A tyrosine sat on one strand of our target, the bacterial regulatory protein RecX, at a site that ran from a few strands across neighbouring helices and loops. Facing it was a 66-residue minibinder built from two helices.

Here is the target: MQVVNINYSKSKEVFEVVFEDETRLLLNYNIFEKYKVSVDMDFSEAEILEMKYFSDIERAKSRAINYISGKLKTKYEVRLKLKENGFAEDIIDEVLDILEKEEYLNDRVYCEIFIEDKKN

And here is the starting binder: SEEFRRIRRLFERLMRRARRRVDRAAERAERNGYDRASLQELVRAIRVYMSIRRAYFRFLARNFGQ

The two are predicted to dock like this:
Amino acid sequence: MQVVNINYSKSKEVFEVVFEDETRLLLNYNIFEKYKVSVDMDFSEAEILEMKYFSDIERAKSRAINYISGKLKTKYEVRLKLKENGFAEDIIDEVLDILEKEEYLNDRVYCEIFIEDKKN
Amino acid sequence: SEEFRRIRRLFERLMRRARRRVDRAAERAERNGYDRASLQELVRAIRVYMSIRRAYFRFLARNFGQ
Repeated sequence: MQVVNINYSKSKEVFEVVFEDETRLLLNYNIFEKYKVSVDMDFSEAEILEMKYFSDIERAKSRAINYISGKLKTKYEVRLKLKENGFAEDIIDEVLDILEKEEYLNDRVYCEIFIEDKKN
Repeated sequence: SEEFRRIRRLFERLMRRARRRVDRAAERAERNGYDRASLQELVRAIRVYMSIRRAYFRFLARNFGQ
């Protein structure tokens, strides 16, 4: 499938890649650069699905981090937010693992803060 | 705290400056028909902006309740 046009959406923070059959793929900047996407390049269906999968991971991670900023959240709260935004369950599972490993989520610390806050 | 608010404002200023660089690079890329050089420049600007934003969100997370 050949790329015929590329645009950048400032509001969505994505590259919009348009193919010869007029289908569109939204890519985060990391995935766009990793695959060196440019007009006239040809991508297989498998490559397009791979780009979409990893781009969805990055986009969901970014959305989740924005939601967490300024207030501690549980994994359950983040899962619900990402479902509300339309991300698939396998994407959400992966993002939650990443966020816990990167220390954006800690349900034990959340419980400790919640308990301490209620004592007053 | 006063220091928390001061550092928050510094991050916000840095992010605004980096975002303007993204916007300008995006405008140049559009004018140049999204050629390889313009796309590379745009990606570099985005990367700088995102690194500052990530640092900001980590600062907020570490200072929860301030």

At the outset, the binder's second helix lay across the target's Tyr8, Phe15 and Tyr29 and continued toward Ile65 and Ser69, while its first helix passed Lys10. Every structure you will hear about was computed, and every verdict on binding was drawn from those models, with nothing measured. Each mutant was made from the best design to that point, the current lead, and compared with it.

We begin with A61I, through which the binder's predicted affinity rose. Ala61, late in the second helix, had no lasting contact with the target, whereas isoleucine reached the target's Ile68 and Tyr104. The larger, branched side chain probably covered nonpolar surface that a methyl group could not reach. This mutant became the current lead.

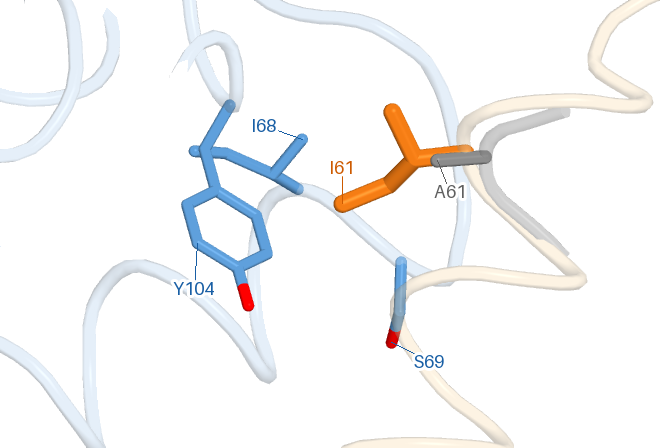
A61I beside the target's Ile68, Ser69 and Tyr104, with the old side chain gray, the new one orange and target residues blue. These views use one predicted model apiece and draw its polar contacts as dashes; the discussion ignores those that don't recur across predictions.

Once L60F and F64Y were in the sequence, predicted affinity was lower. Leu60, on the second helix, had rested against the target's Ser69, which phenylalanine only grazed. In the binder's tail, tyrosine at 64 kept the target's Leu72 and Ile113 but let go of Lys71. Either loss could have mattered, and neither substitution was kept.

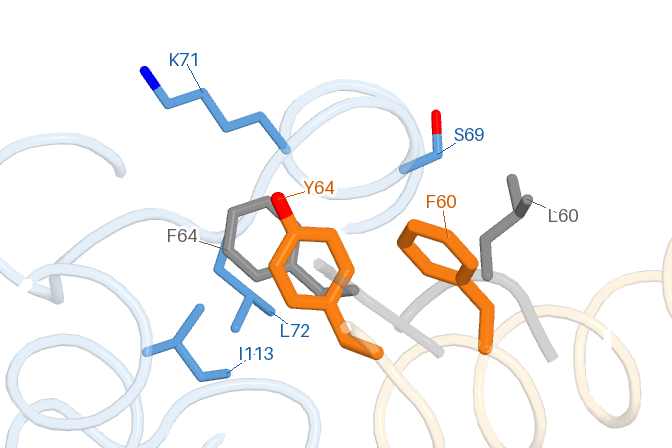
F64Y and L60F with the target's Ser69, Lys71, Leu72 and Ile113.

When A26Y was introduced into the current lead, modelled binding improved greatly. Ala26, on the first helix, had touched only the target's Tyr8, but tyrosine lay against both Tyr8 and Lys10. The binder's Asp23 replaced its Glu27 as the salt-bridge partner of Lys10, and its Tyr34 gained a hydrogen bond to the backbone of Tyr8. The broad ring seemed to settle this whole corner, and it was carried forward.

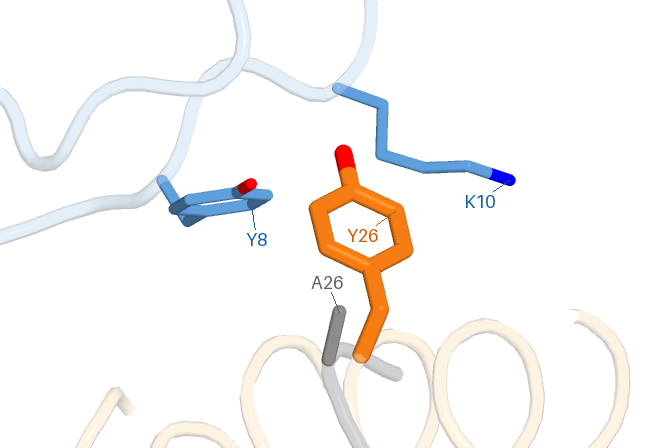
A26Y with the target's Tyr8 and Lys10.

The mutant L42F behaved, in the prediction, as a severely compromised binder. Leucine and phenylalanine at this second-helix position both met the target's Tyr8 and Phe15, so the contacts alone did not explain the drop. Perhaps a rigid ring fitted poorly in a space that suited leucine. Leu42 stayed.

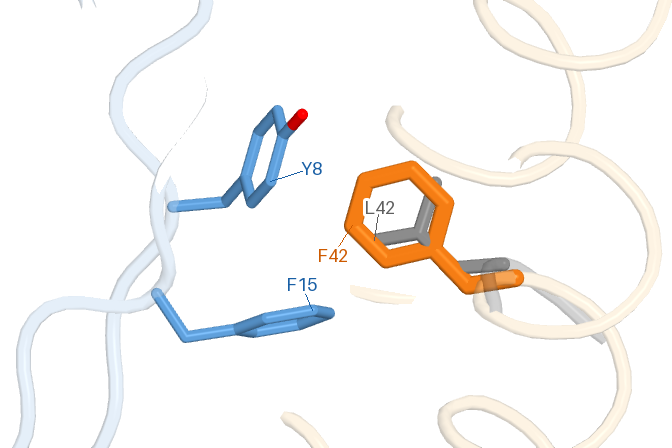
L42F with the target's Tyr8 and Phe15.

Against the current lead, Y34Q with L42F was predicted to make a far poorer binder. Tyr34, in the loop between the helices, had covered the target's Ile6, Asn7 and Tyr8. Glutamine held only Ile6, hydrogen-bonding to its backbone. Phe42 still met Tyr8 and Phe15, but the binder's Leu39 lost the target's Ile6, Phe15 and Phe32. Since L42F was very costly alone, we could not tell the glutamine's share. Both were dropped.

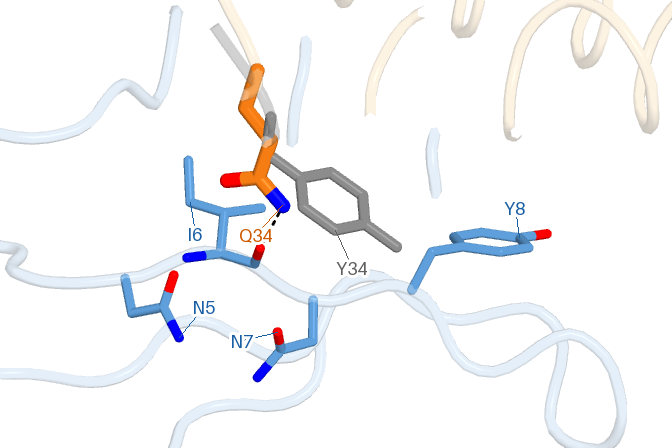
Y34Q with the target's Asn5, Ile6, Asn7 and Tyr8.

It seemed from the models that Q40R and I52T together were favorable to binding. Neither second-helix position had a steady hold on the target, before or after. Farther along, the binder's Arg58 gained a hydrogen bond to the backbone of the target's Glu102, but any link to these substitutions was unclear. The pair entered the current lead.

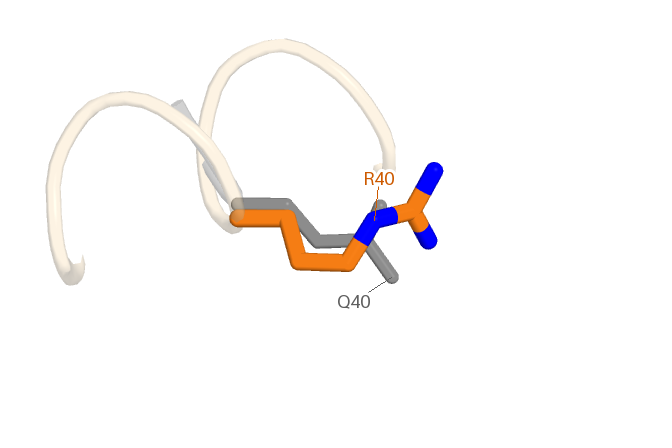
Q40R, with no target residue near enough to be drawn.

With R47K, Y49F and R54E, all on the second helix, computed affinity held about steady. Lysine at 47 preserved arginine's contact with the target's Tyr29 and its salt bridge to Glu33. Phe49 newly brushed the target's Glu13, and position 54 traded a faint touch on Tyr104 for one on Ile65. The binder's Arg58 gained a salt bridge to the target's Glu102, while its Arg53 lost a hydrogen bond to Ser62. Such shifts may have cancelled, and the current lead stood.

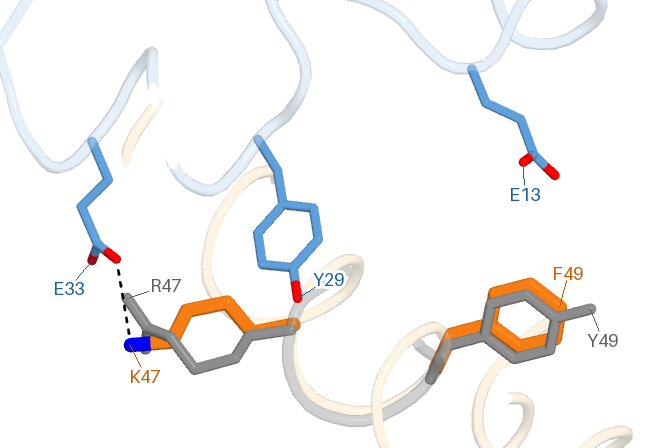
R47K and Y49F with the target's Glu13, Tyr29 and Glu33.

Once R47E was in place, the expected affinity was lower. Glutamate still leaned on the target's Tyr29, but the salt bridge to Glu33 was gone. Putting an acid beside an acid was the likely cost, and Arg47 was retained.

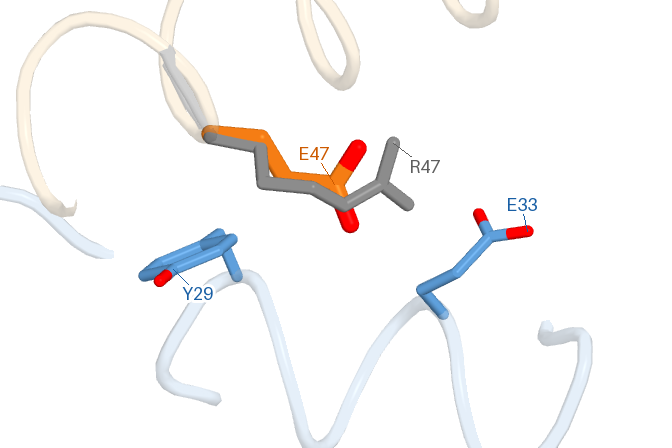
R47E with the target's Tyr29 and Glu33.

When R47K was introduced alone, predicted binding was essentially unchanged. Lysine lay along the target's Tyr29 and Glu33 and kept the salt bridge. Set beside the glutamate result, this suggested that the position needed a positive charge on a long side chain, and that either base would do. The current lead remained.

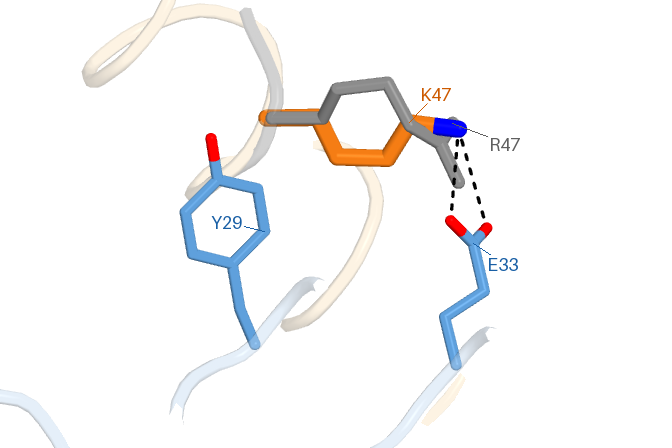
R47K with the target's Tyr29 and Glu33.

The double mutant Y34A and F57E was modelled as a much weaker binder. Alanine in the loop scarcely reached the target's Ile6 and gave up Asn7 and Tyr8, backbone hydrogen bond included. On the second helix, glutamate at 57 kept phenylalanine's contacts with the target's Ile65 and Ser69 but lost Asn66. Stripping the loop of its ring looked costly, though the two effects could not be separated. Neither was kept.

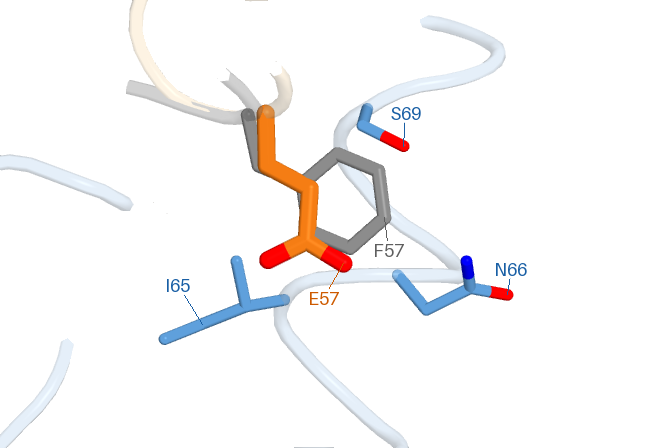
F57E with the target's Ile65, Asn66 and Ser69.

Against the current lead, R47K with R54K was predicted to leave binding much as it was. Lys47 again paired with the target's Glu33. Arg54 had only skimmed the target's Tyr104, and lysine there sat near the like charge of Lys61, apparently at little cost. This mutant was not adopted.

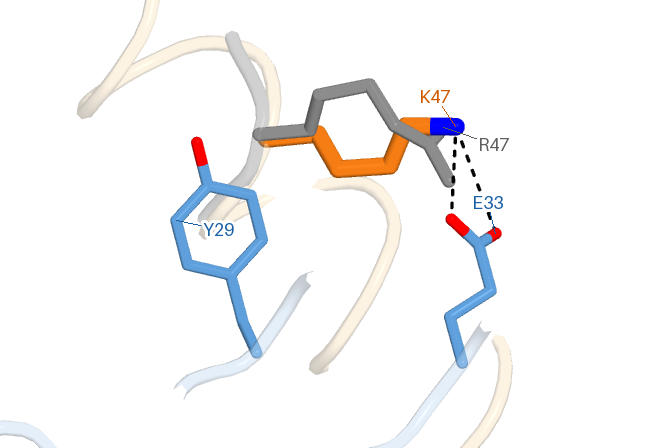
R47K shown with the target's Tyr29 and Glu33.

D23W and V43Y, placed in the current lead, appeared highly unfavorable to predicted binding. The mutant could not be placed reliably on the target, so we can reason only from what it replaced. Asp23 had formed a salt bridge with the target's Lys10, and Val43, on the second helix, had nestled among Phe15, Phe32 and Glu33. Tryptophan removed the charge, and tyrosine may have overfilled valine's space. Both were discarded.

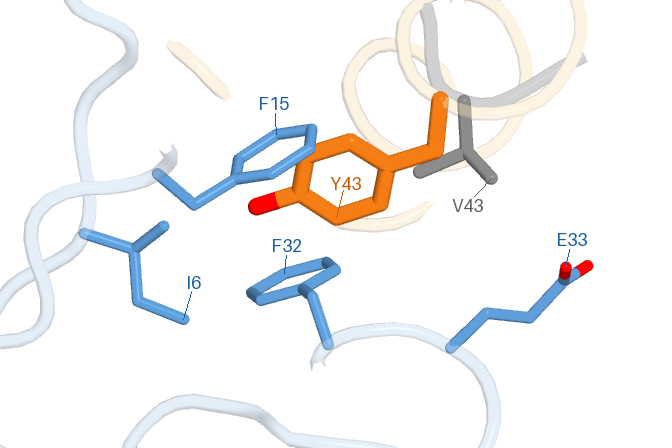
V43Y, laid onto the earlier design's pose, with the target's Ile6, Phe15, Phe32 and Glu33.

Through D23N, Y34R and R54K, the binder's computed affinity fell. Asparagine at 23 gave up the salt bridge and made only glancing contact with the target's Lys10. Arginine at 34 hydrogen-bonded to the target's Asn7 but left Ile6 and Tyr8, and Lys54 again approached Lys61. R54K had been tolerated in another combination, so suspicion fell on the other two. None was carried forward.

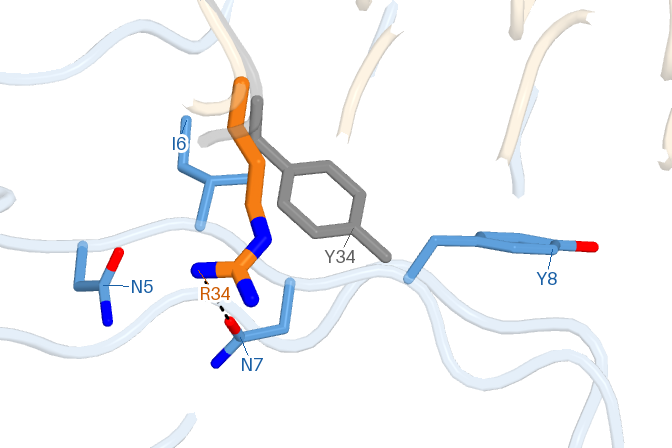
Y34R with the target's Asn5, Ile6, Asn7 and Tyr8.

Once R19Y, L42P and I46L were in the sequence, predicted affinity was far lower, and no trustworthy arrangement of the complex emerged. Arg19, on the first helix, had been near the target's Lys10. Leu42 and Ile46 had shared the target's Tyr8 and Phe15, with Ile46 also reaching Tyr29. Proline disrupts a helix's backbone hydrogen bonds, which made it the natural suspect, though it was not tested alone. The current lead stood.

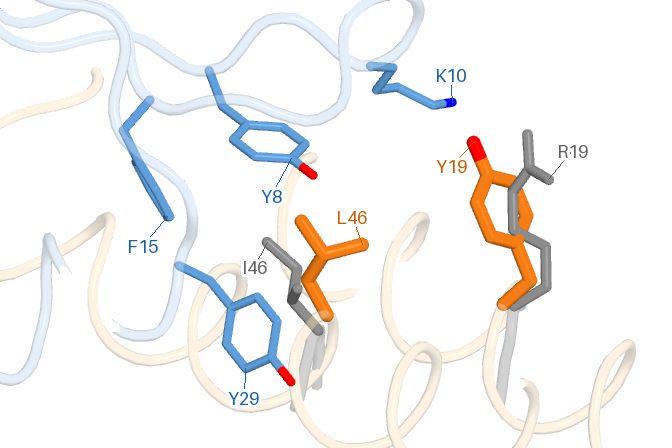
I46L and R19Y, laid onto the earlier design's pose, with the target's Tyr8, Lys10, Phe15 and Tyr29.

When Y34S was introduced, modelled binding weakened. Serine hydrogen-bonded to the backbone of the target's Ile6 but lost tyrosine's spread across Ile6, Asn7 and Tyr8, and the binder's Leu39 slipped off the target's Phe15. Here position 34 changed by itself, and the result suggested that a hydrogen bond could not replace the ring's coverage. Tyr34 stayed.

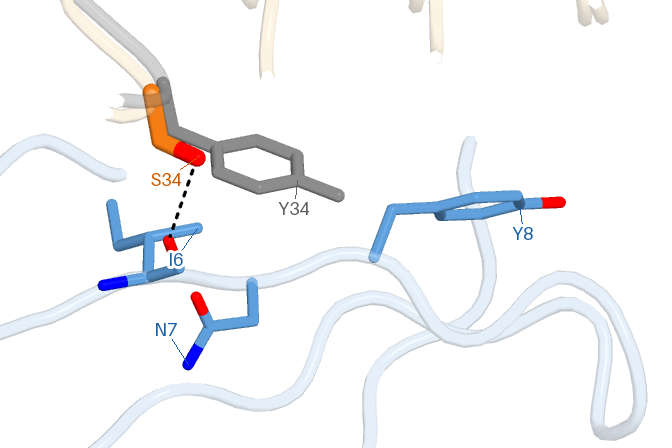
Y34S with the target's Ile6, Asn7 and Tyr8.

The mutant carrying I7T, R54E and F57D behaved as an improved binder in the prediction. Position 7, on the first helix, stayed clear of the target, and Glu54 had no steady partner. Aspartate at 57 kept phenylalanine's contacts with the target's Ile65, Asn66 and Ser69, and added hydrogen bonds to Asn66 and Ser69, which the longer glutamate had not made. Nearby, the binder's Leu60 met Ser69 too. A short carboxylate plausibly suited this polar patch, although no mutant isolated it. All three joined the current lead.

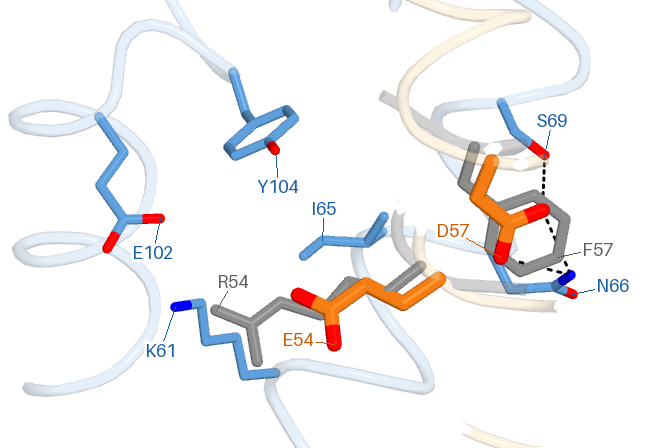
F57D and R54E with the target's Lys61, Ile65, Asn66, Ser69, Glu102 and Tyr104.

Against that lead, D23N with R53A was predicted to give a much poorer binder. Asn23 exchanged the salt bridge to the target's Lys10 for a hydrogen bond. Alanine at 53, on the second helix, lost arginine's salt bridge to the target's Glu13 and put nothing in its place. Losing both charge pairs probably explained the fall, and the mutant was set aside.

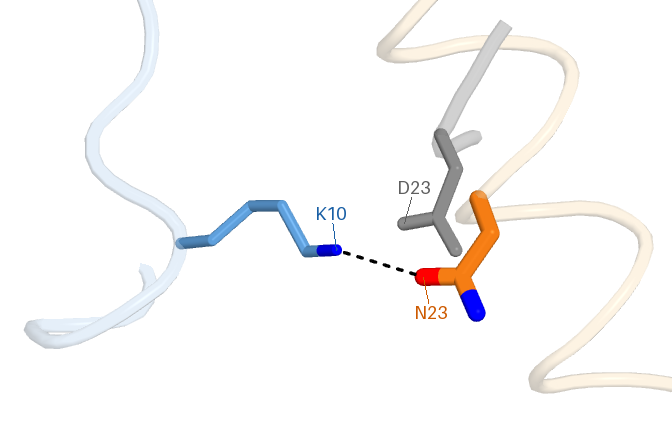
D23N with the target's Lys10.

It seemed that D23Q was of little consequence for predicted binding. Glutamine also replaced the salt bridge to the target's Lys10 with a hydrogen bond. So a neutral polar partner could serve here, which pointed toward R53A as the larger cost in the previous mutant. The current lead kept Asp23.

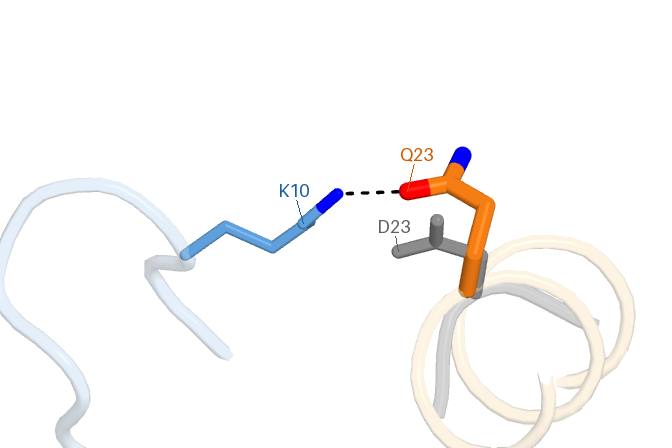
D23Q with the target's Lys10.

With R53W and R58L, the binder's expected affinity fell sharply. Tryptophan at 53 lost the salt bridge to the target's Glu13 and found no lasting contact. Leucine at 58, farther along the same helix, touched the target's Ile65 and Tyr104 but gave up arginine's hydrogen bond to Tyr104. Both mutants lacking Arg53 had now fared very poorly, consistent with an important salt bridge, though each carried another substitution. Neither change was kept.

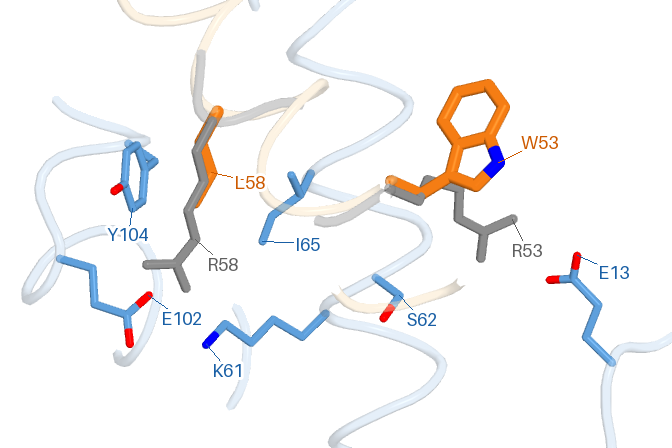
R58L and R53W with the target's Glu13, Lys61, Ser62, Ile65, Glu102 and Tyr104.

The best design overall therefore carried I7T, A26Y, Q40R, I52T, R54E, F57D and A61I. It was predicted to bind far better than the starting design, with a confidently modelled interface.

Here is its sequence: SEEFRRTRRLFERLMRRARRRVDRAYERAERNGYDRASLRELVRAIRVYMSTREAYDRFLIRNFGQ

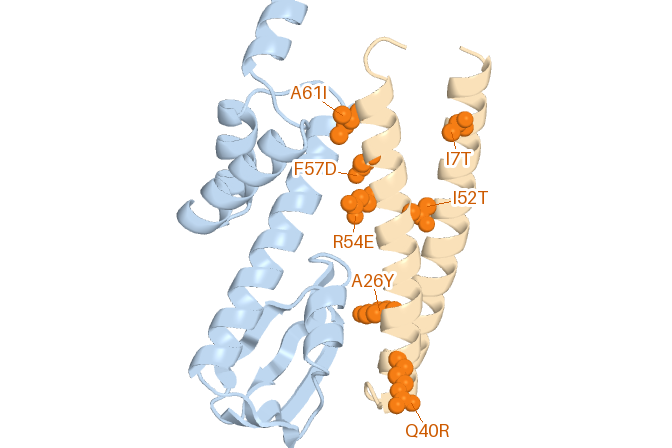
The whole final complex, with the target pale blue, the binder pale orange and side chains that differ from the start as orange spheres.

So what did this target want? The predictions favored tyrosines at binder positions 26 and 34, covering the target's Tyr8 and its neighbours. They favored keeping the aliphatic Leu39, Leu42, Val43 and Ile46 over the nonpolar patch around the target's Phe15, with Met50 beside Tyr29. Around that core, they favored arginine or lysine at 47 for the target's Glu33, arginine at 53 for Glu13, and aspartate or glutamine at 23 for Lys10.

At the far end, the preferred design had isoleucine at 61 against the target's Ile68 and Tyr104 and, on less direct evidence, aspartate at 57 bonding to Asn66 and Ser69, with Arg58, Leu60 and Phe64 retained. The predictions argued against a ring at 42, an acid at 47 and giving up the tyrosine at 34. From combined substitutions only, they also warned against bulk at 43, proline in the second helix and losing the positive charge at 53.